Q: A lysine on a helix of the target, a bacterial RelE/StbE family mRNA interferase toxin, faces an acidic loop of an antibody Fv.

The target is: MYKVVYLEQVEADLKKLDKPVIRKILDRVEKYLAQDPKGIGKPLKGEFQGYWRYRWGDYRVIYKISEKEILIAVLRIAHRKSVYEQ

The starting Fv is: VH: EVQLQQFGAELVKPGASVKISCKASGYNFTSLRLDWVKQSHGKSLEWIGDIYAIVSLAVYNQKFKGKATLTVDKSSSTAYMELRSLTSEDTAIYYCARYFSSGLVHWGQGTSVTVSS VL: DIVMTQSPSSLSVSAGEKVTMSCKSSQSLFDSEDNEDLLAWYQQKPGQPPKLLISGASTRASGVPDRFTGSGSGTDFTLTISSVQAEDLAVYYCQNSYLDPLTFGAGTKLELK

Co-folded model of the target and the binder:
């Protein structure tokens, strides 16, 4: 089981979403992503190499995995059309 | 290893308010969802609501809207529940609990609130 | 609100006996996104907070002995203790973990003869 840490941008990302969506996606990150981050998500390539993506409906969770610390660092939670914008 | 610390007793008068604390340790506080549960007279359990610490997002059981207010203080890793306009019906034990994977996996020891004139 | 109905209200059994207790919900607790029934069981011993036994109707929480089994689906759920021990004396609560408000049953009290 991986520990989940949300990076600073995630709070701002979440505030752009409807409250029911916020609650649901956070529950799914804790329930599924923390249990099997490599099985549930997919690795990104190219300029995003080293990052992972979890997909739920129209939303995407971008994260990194630390095997040494058994930890997931969540960088973004956003709609699929805007998740790769910095 | 997540621990939720609550203090044991509050004696209050009708019409007053009380603010109950729940201090979390052993995990990153901003990643927590904390639920609040009422237990009257050693009887059934009632879900009051929950709060996600990362965005201070509180969701309430309709029965407790106007009665309970859920907040967090990230700097002290502490969640709070304020109960207002207390009556004898508010006399109960109040728990905070960590929600994880569709269950309340870690519970505080509860705070006993007694409302008496 | 989903009404959770537990039966019986109390049980008195001898150590080593098998017990079953029922929890019925006024609506289905099946979540098609999670593909599971979102029902939890808790044990509460005197003077203690509740302790999670089962989540997702049948998933045993960490550290819970194998003698505790959750089963059922939809609106009908059962908690089974295959061989009751002295430390199992408690009140057992089921909880709707599917839709707000997350309502609890009234509990089943387990006593030893």
């Amino acid at each position: 089981m991986y520990k989940v840490v949300y990076l600073e941008q995630v709070e701002a990302d979440l505030k752009k979403l409807d409250k029911p969506v916020i609650r649901k996606i956070l529950d799914r990150v804790e329930k599924y992503l923390a249990q099997d981050p490599k099985g549930i998500g997919k690795p990104l390539k190219g300029e995003f190499q080293g990052y992972w993506r979890y997909r739920w409906g129209d939303y995407r969770v971008i994260y990194k995995i630390s095997e040494k610390e058994i930890l997931i660092a969540v960088l973004r939670i956003a709609h699929r059309k805007s998740v790769y914008e910095q | 290893e997540v621990q939720l610390q609550q203090f044991g007793a509050e004696l209050v008068k009708p019409g007053a308010s009380v603010k109950i604390s729940c201090k979390a340790s052993g995990y990153n506080f901003t990643s927590l969802r904390l639920d609040w549960v009422k237990q009257s007279h050693g009887k059934s359990l009632e879900w009051i609501g929950d709060i996600y610490a990362i965005v201070s997002l509180a969701v309430y059981n309709q029965k407790f809207k106007g009665k309970a207010t859920l907040t967090v203080d990230k700097s002290s890793s502490t969640a709070y529940m304020e109960l207002r306009s207390l009556t004898s019906e508010d006399t109960a034990i109040y728990y905070c609990a960590r929600y994880f994977s569709s269950g309340l996996v870690h519970w505080g020891q509860g705070t006993s609130v007694t409302v008496s004139s | 609100d989903i009404v959770m109905t537990q039966s019986p209200s109390s049980l008195s059994v001898s150590a080593g006996e098998k017990v079953t207790m029922s929890c019925k919900s006024s609506q289905s607790l099946f979540d098609s996104e999670d593909n599971e029934d979102l029902l939890a069981w808790y044990q509460q011993k005197p003077g203690q907070p509740p302790k999670l036994l089962i989540s997702g109707a049948s998933t045993r929480a960490s550290g819970v002995p194998d003698r505790f089994t959750g089963s059922g689906s939809g609106t009908d759920f059962t908690l089974t203790i295959s061989s009751v021990q002295a430390e199992d004396l408690a009140v057992y609560y089921c909880q709707n973990s599917y839709l707000d408000p997350l309502t609890f049953g009234a509990g089943t009290k387990l006593e030893l003869k």

How do they fit together?

A: That lysine is Lys31. Target residues have no prefix, H: and L: mark the heavy and light chains, and numbering is sequential along each. All structures are computed, and each mutation's effect is deduced from how a model rates the predicted interface, with nothing measured.

Acidic CDR-L1 meets Lys24, Arg28 and Lys31. CDR-H2 covers a largely hydrophobic patch around Leu14 and Leu26, CDR-H1 lies along the strand from Lys3 to Tyr6, and CDR-H3 reaches Met1, Glu30 and Lys31. Each variant is compared with its parent, the best design so far.

Q: What happens with H:Tyr99 to Pro in CDR-H3 and L:Asp100 to Ala in CDR-L3?

A: The predicted effect is strongly negative. In the parent, H:Tyr99 grazes Asp27 and L:Asp100 forms a salt bridge with Arg23, but the variant cannot be placed reliably. Alanine removes the charge and proline may distort its loop, so either could be responsible.

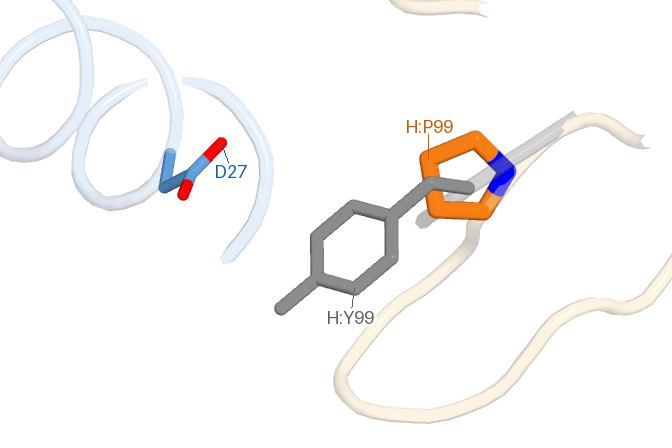
H:Tyr99 to Pro near Asp27, with the old side chain gray, the new one orange and the target blue. Dashes in these pictures mark polar contacts in a single prediction; a bond that most other predictions lack is treated as absent in the text.

Q: And H:Ser31 to Ala in CDR-H1, with H:Phe100 to Leu in CDR-H3?

A: This is predicted to boost binding, and it becomes the parent. Alanine gives up serine's hydrogen bond to the Val4 backbone but stays against Tyr6. Leucine touches Met1 and Glu30 as phenylalanine does. These contacts do not explain the gain.

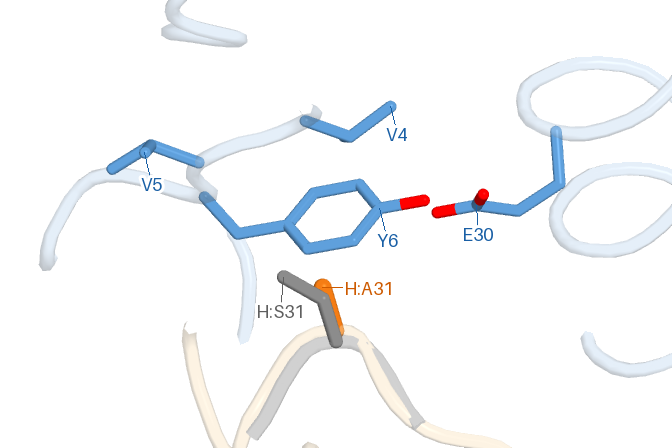
H:Ser31 to Ala beside Val4, Val5 and Tyr6.

Q: What about H:Tyr52 to Phe and H:Leu57 to Asn in CDR-H2, plus L:Asp100 to Asn?

A: The predicted effect is negative, so the parent stays. Phenylalanine keeps the packing against Arg23 and Leu26, but H:Asn57 holds only Lys19, losing Ile22. Neutral L:Asn100 drops the salt bridge to Arg23, and L:Asp34 loses its bridge to Lys31. Poorer charge pairing may contribute.

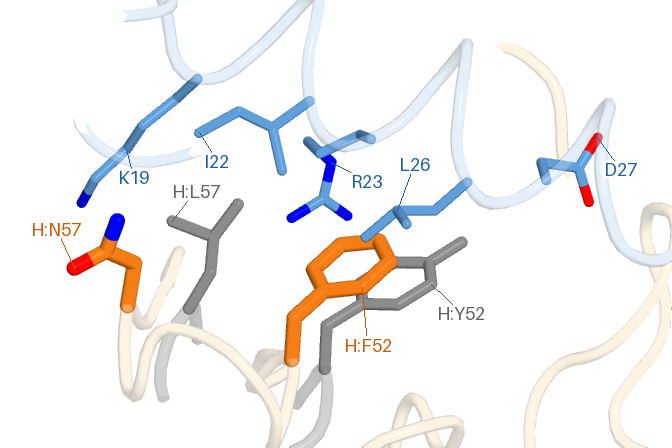
H:Tyr52 to Phe and H:Leu57 to Asn among Lys19, Ile22, Arg23 and Leu26.

Q: How does H:Tyr52 to His fare with H:Gly103 to Ala in CDR-H3?

A: Its predicted effect is positive, and both mutations carry forward. Histidine still rests on Arg23 and Leu26 and adds a hydrogen bond to Asp27. That aspartate also gains a salt bridge with H:Arg33 and packing from H:Tyr99, though H:Ile54 leaves Val10 and Glu11. A smaller polar ring may suit this charged edge of the patch. H:Ala103 makes no lasting contact, but could influence loop shape.

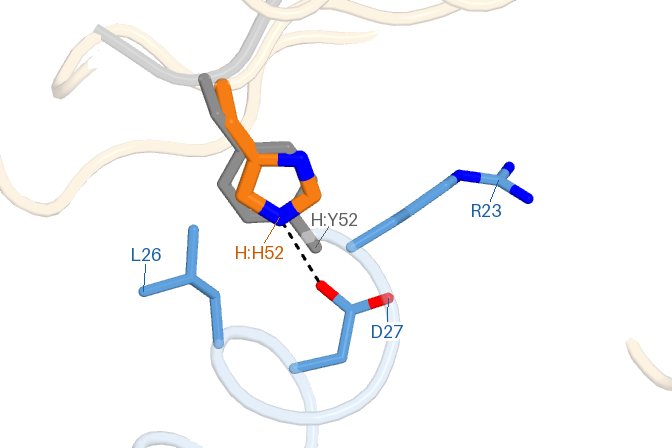
H:Tyr52 to His with Arg23, Leu26 and Asp27.

Q: What do L:Asp34 to Gln and L:Leu38 to Ile do in CDR-L1?

A: They are predicted to diminish binding and are not kept. The aspartate forms salt bridges with Arg28 and Lys31 and a hydrogen bond with Tyr32. Glutamine hydrogen-bonds to Lys31 and still lies against Tyr32, but lacks the charge this basic surface probably prefers. Either residue at L:38 only brushes Lys31.

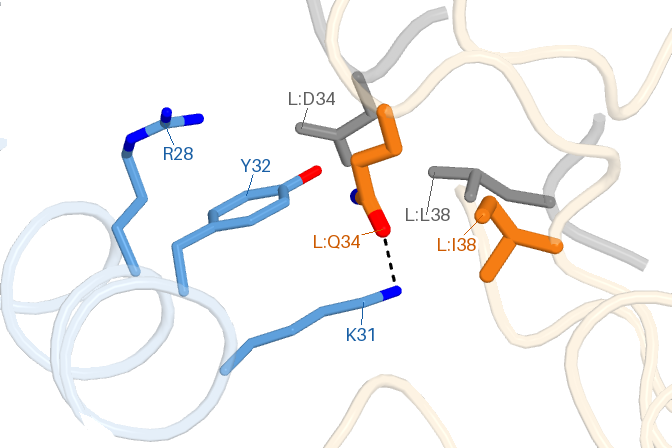
L:Asp34 to Gln and L:Leu38 to Ile near Arg28, Lys31 and Tyr32.

Q: And H:Tyr27 to Arg in CDR-H1, H:Leu57 to Met and L:Asp34 to Val?

A: Together they are predicted to diminish binding sharply. Tyrosine packs against Lys3 and hydrogen-bonds to Glu30 and the Val4 backbone, whereas arginine merely skims them. Valine forfeits the aspartate's salt bridges, and methionine keeps Lys19 and Ile22 but loses Arg23. Polar links to Asp27 also disappear, so the damage may be cumulative.

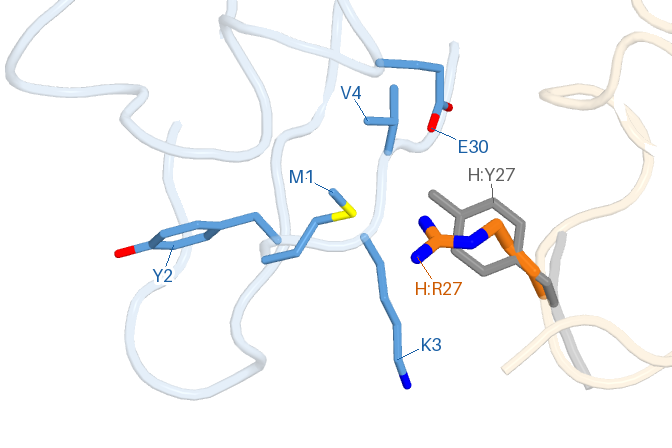
H:Tyr27 to Arg beside Tyr2, Lys3, Val4 and Glu30.

Q: What follows from H:Arg33 to Pro in CDR-H1, with H:Leu100 to Met and H:Ser102 to Thr in CDR-H3?

A: A large negative effect is predicted. In the parent, these residues respectively pair with Asp27, pack against Met1 and Glu30, and hydrogen-bond to Lys31. The variant has no dependable arrangement to compare. Proline might disturb the backbone, but its role is not isolated.

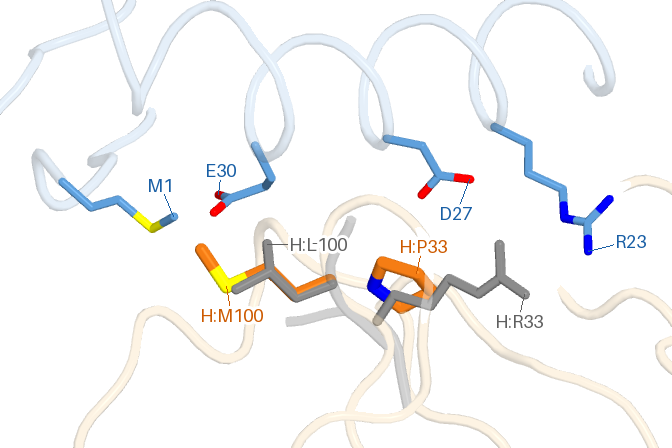
H:Leu100 to Met and H:Arg33 to Pro, overlaid on the parent's pose, with Met1, Arg23, Asp27 and Glu30.

Q: How about H:Leu57 to Asp with H:Tyr99 to Trp?

A: The predicted effect is negative. Aspartate gains a salt bridge with Lys19 but gives up leucine's contact with Ile22 and Arg23. Tryptophan hardly reaches Asp27, which also loses its hydrogen bond from H:His52. The new charge pair apparently cannot offset the other changes.

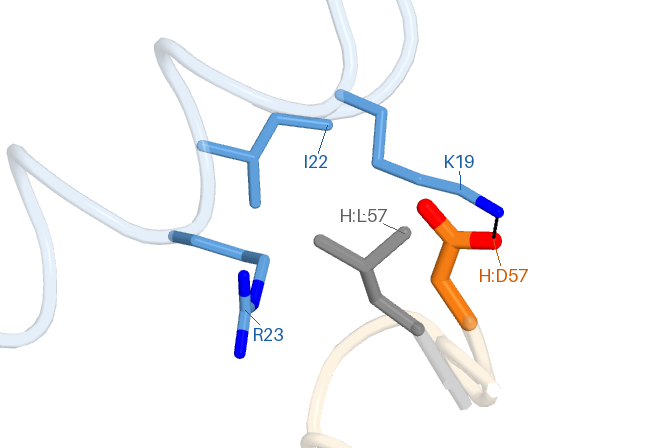
H:Leu57 to Asp facing Lys19, Ile22 and Arg23.

Q: And H:Leu57 to Phe with H:Ser101 to His in CDR-H3?

A: This pair is predicted to diminish binding. Histidine keeps serine's contact with Lys31, reaches Met1, and hydrogen-bonds to Gln35 and the Glu30 backbone. Phenylalanine, however, loses Ile22, and nearby H:Val55 leaves Glu11. The ring may fit poorly, or histidine's added contacts may carry a cost of their own.

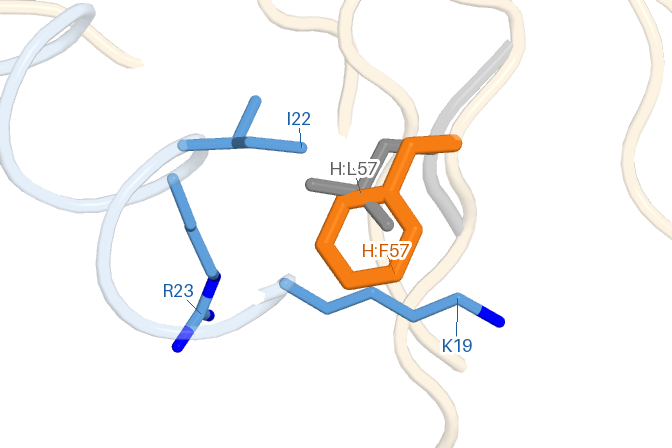
H:Leu57 to Phe with Lys19, Ile22 and Arg23.

Q: What of H:Ser101 to Asn and L:Leu38 to Asp?

A: Their predicted effect is negative, leaving the parent in place. Asparagine lies against Lys31 as serine does, and L:Asp38 turns a glancing contact with that lysine into a salt bridge. The contacts offer no clear reason for the decline.

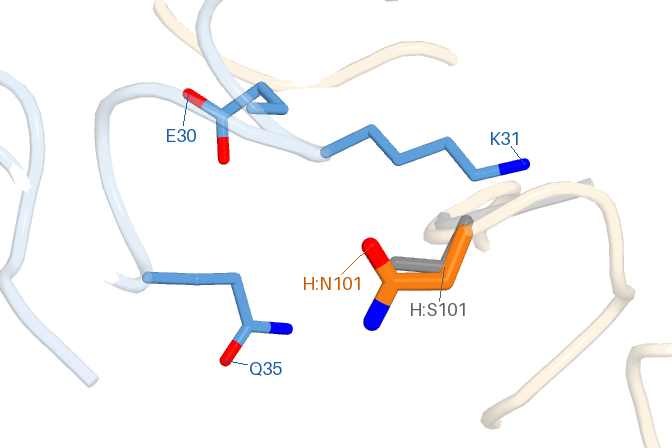
H:Ser101 to Asn near Glu30, Lys31 and Gln35.

Q: What comes of H:Ile54 to Leu in CDR-H2, L:Asp31 to Ser in CDR-L1 and L:Ser97 to Val in CDR-L3?

A: The combination is predicted to boost binding and becomes the parent. Leucine keeps Tyr6, Leu14 and Leu26 and adds Glu11, perhaps because its branching fits the patch better. H:Ala31 gains Val4 and H:His52 hydrogen-bonds to Glu30, while H:Tyr27 loses its bond to Glu30 and H:Arg33 its bridge to Asp27. L:Ser31 gives up only a faint touch on Lys24. Neither new light-chain residue engages the target steadily, though both could act indirectly.

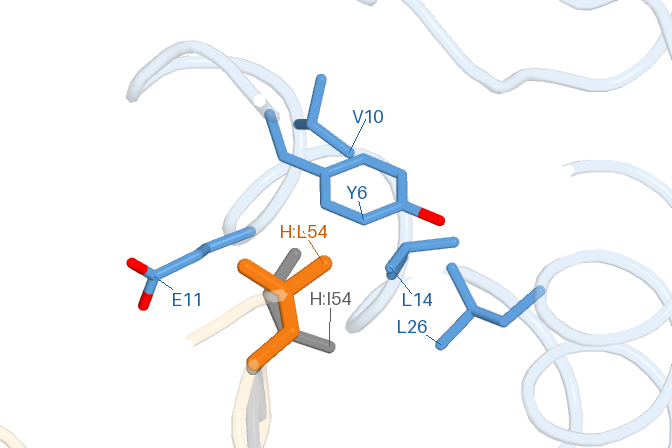
H:Ile54 to Leu among Tyr6, Val10, Glu11, Leu14 and Leu26.

Q: And H:Arg33 to Glu, H:Val55 to Ile in CDR-H2 and L:Asp34 to Leu?

A: The predicted effect is strongly negative, and no trustworthy complex emerges. In the parent, H:Arg33 sits close to the like-charged Arg23, and H:Val55 touches Glu11 and Leu14. Glutamate could relieve that repulsion yet repel Asp27, while leucine cannot pair with Arg28 or Lys31. The cause remains uncertain.

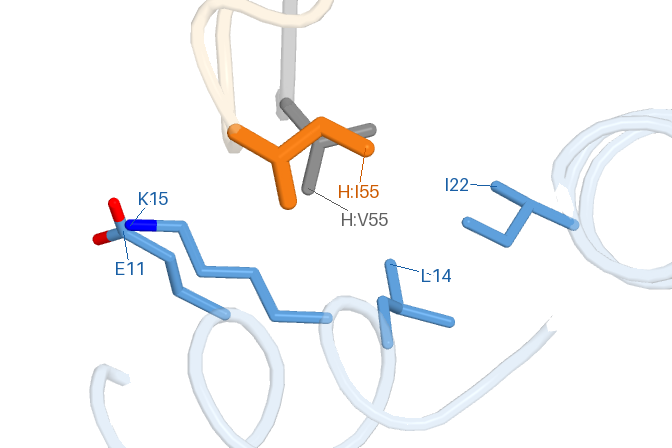
H:Val55 to Ile beside Glu11, Leu14, Lys15 and Ile22.

Q: How do H:Ser101 to Asn and H:Ser102 to Thr fare with L:Glu36 to Gln in CDR-L1?

A: They are predicted to diminish binding. Asparagine and threonine both pack against Lys31, but the lysine loses its hydrogen bond from H:Ser102 and its salt bridge with L:Glu36. Packing seems a poor substitute for those polar partners.

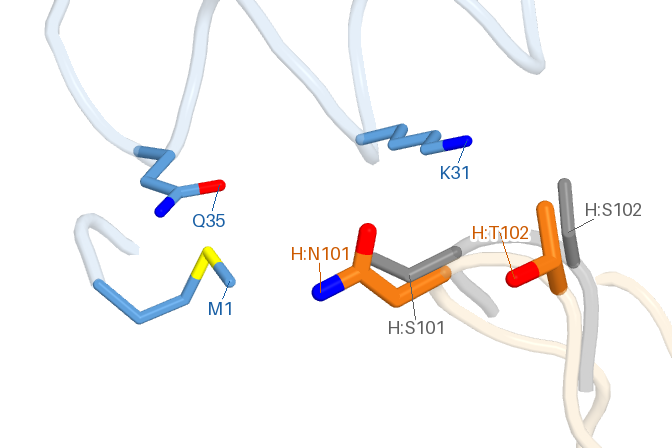
H:Ser101 to Asn and H:Ser102 to Thr near Met1, Lys31 and Gln35.

Q: What about H:Leu57 to Ile and H:Ser101 to Leu, with L:Glu33 to Gln in CDR-L1?

A: The predicted effect is roughly neutral, and the parent stays. Isoleucine retains only Lys19, so contact from H:57 to Ile22 and Arg23 appears dispensable here. Glutamine loses the salt bridge to Lys24 and hydrogen bond to Trp56, making a backbone hydrogen bond with Arg28 instead. In possible compensation, H:Leu101 settles against Met1 and Lys31, and H:Val55 picks up Ile22.

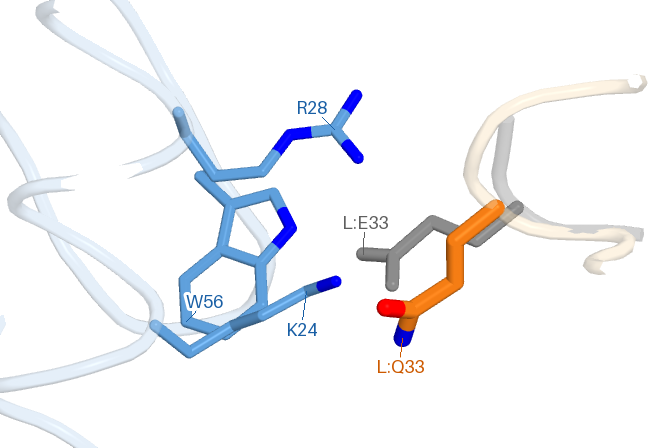
L:Glu33 to Gln with Lys24, Arg28 and Trp56.

Q: And H:His52 to Phe with H:Leu100 to Lys?

A: This variant is predicted to diminish binding greatly. Phenylalanine packs against Arg23 and Leu26 but cannot make histidine's hydrogen bond to Glu30. Lysine touches Met1 instead of Glu30. New salt bridges, H:Arg33 to Asp27 and H:Arg98 to Glu30, do not rescue it, suggesting that the parent's arrangement around Glu30 matters.

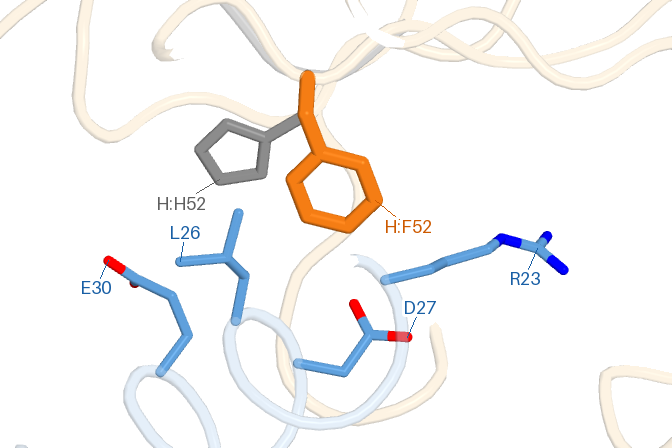
H:His52 to Phe among Arg23, Leu26, Asp27 and Glu30.

Q: Which design is best overall?

A: It is the one combining H:Ser31 to Ala, H:Tyr52 to His, H:Ile54 to Leu, H:Phe100 to Leu, H:Gly103 to Ala, L:Asp31 to Ser and L:Ser97 to Val. Relative to the start, its predicted effect is strongly positive, and its interface is modelled with confidence.

Its sequence is: VH: EVQLQQFGAELVKPGASVKISCKASGYNFTALRLDWVKQSHGKSLEWIGDIHALVSLAVYNQKFKGKATLTVDKSSSTAYMELRSLTSEDTAIYYCARYLSSALVHWGQGTSVTVSS VL: DIVMTQSPSSLSVSAGEKVTMSCKSSQSLFSSEDNEDLLAWYQQKPGQPPKLLISGASTRASGVPDRFTGSGSGTDFTLTISSVQAEDLAVYYCQNVYLDPLTFGAGTKLELK

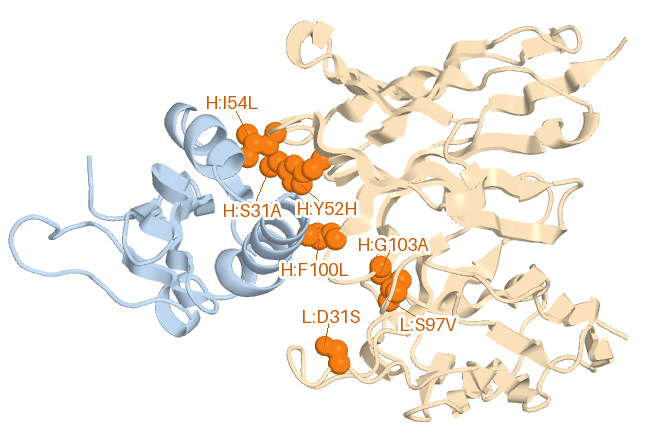
The final complex, with the target pale blue, the binder pale orange and the mutated side chains as orange spheres.

Q: What does this target want from a binder?

A: The predictions favor aliphatic side chains at H:54, H:55 and H:57, covering Tyr6, Leu14, Ile22 and Leu26. Beside them they favor a small hydrogen-bonding ring, H:His52, which meets Glu30 along with H:Leu100. H:Tyr27 and H:Ala31 line the strand around Val4.

The basic face is best matched by acidic and polar partners: H:Asp50 and L:Asp100 for Arg23, L:Asp34 for Arg28 and Lys31, and L:Glu36 and H:Ser102 for Lys31.

The predictions disfavor neutralizing L:34, L:36 or L:100, proline at H:33 or H:99, and phenylalanine at H:52, although each appears only alongside other mutations. An added salt bridge is no assurance of better predicted binding, so weigh it against what changes across the whole interface.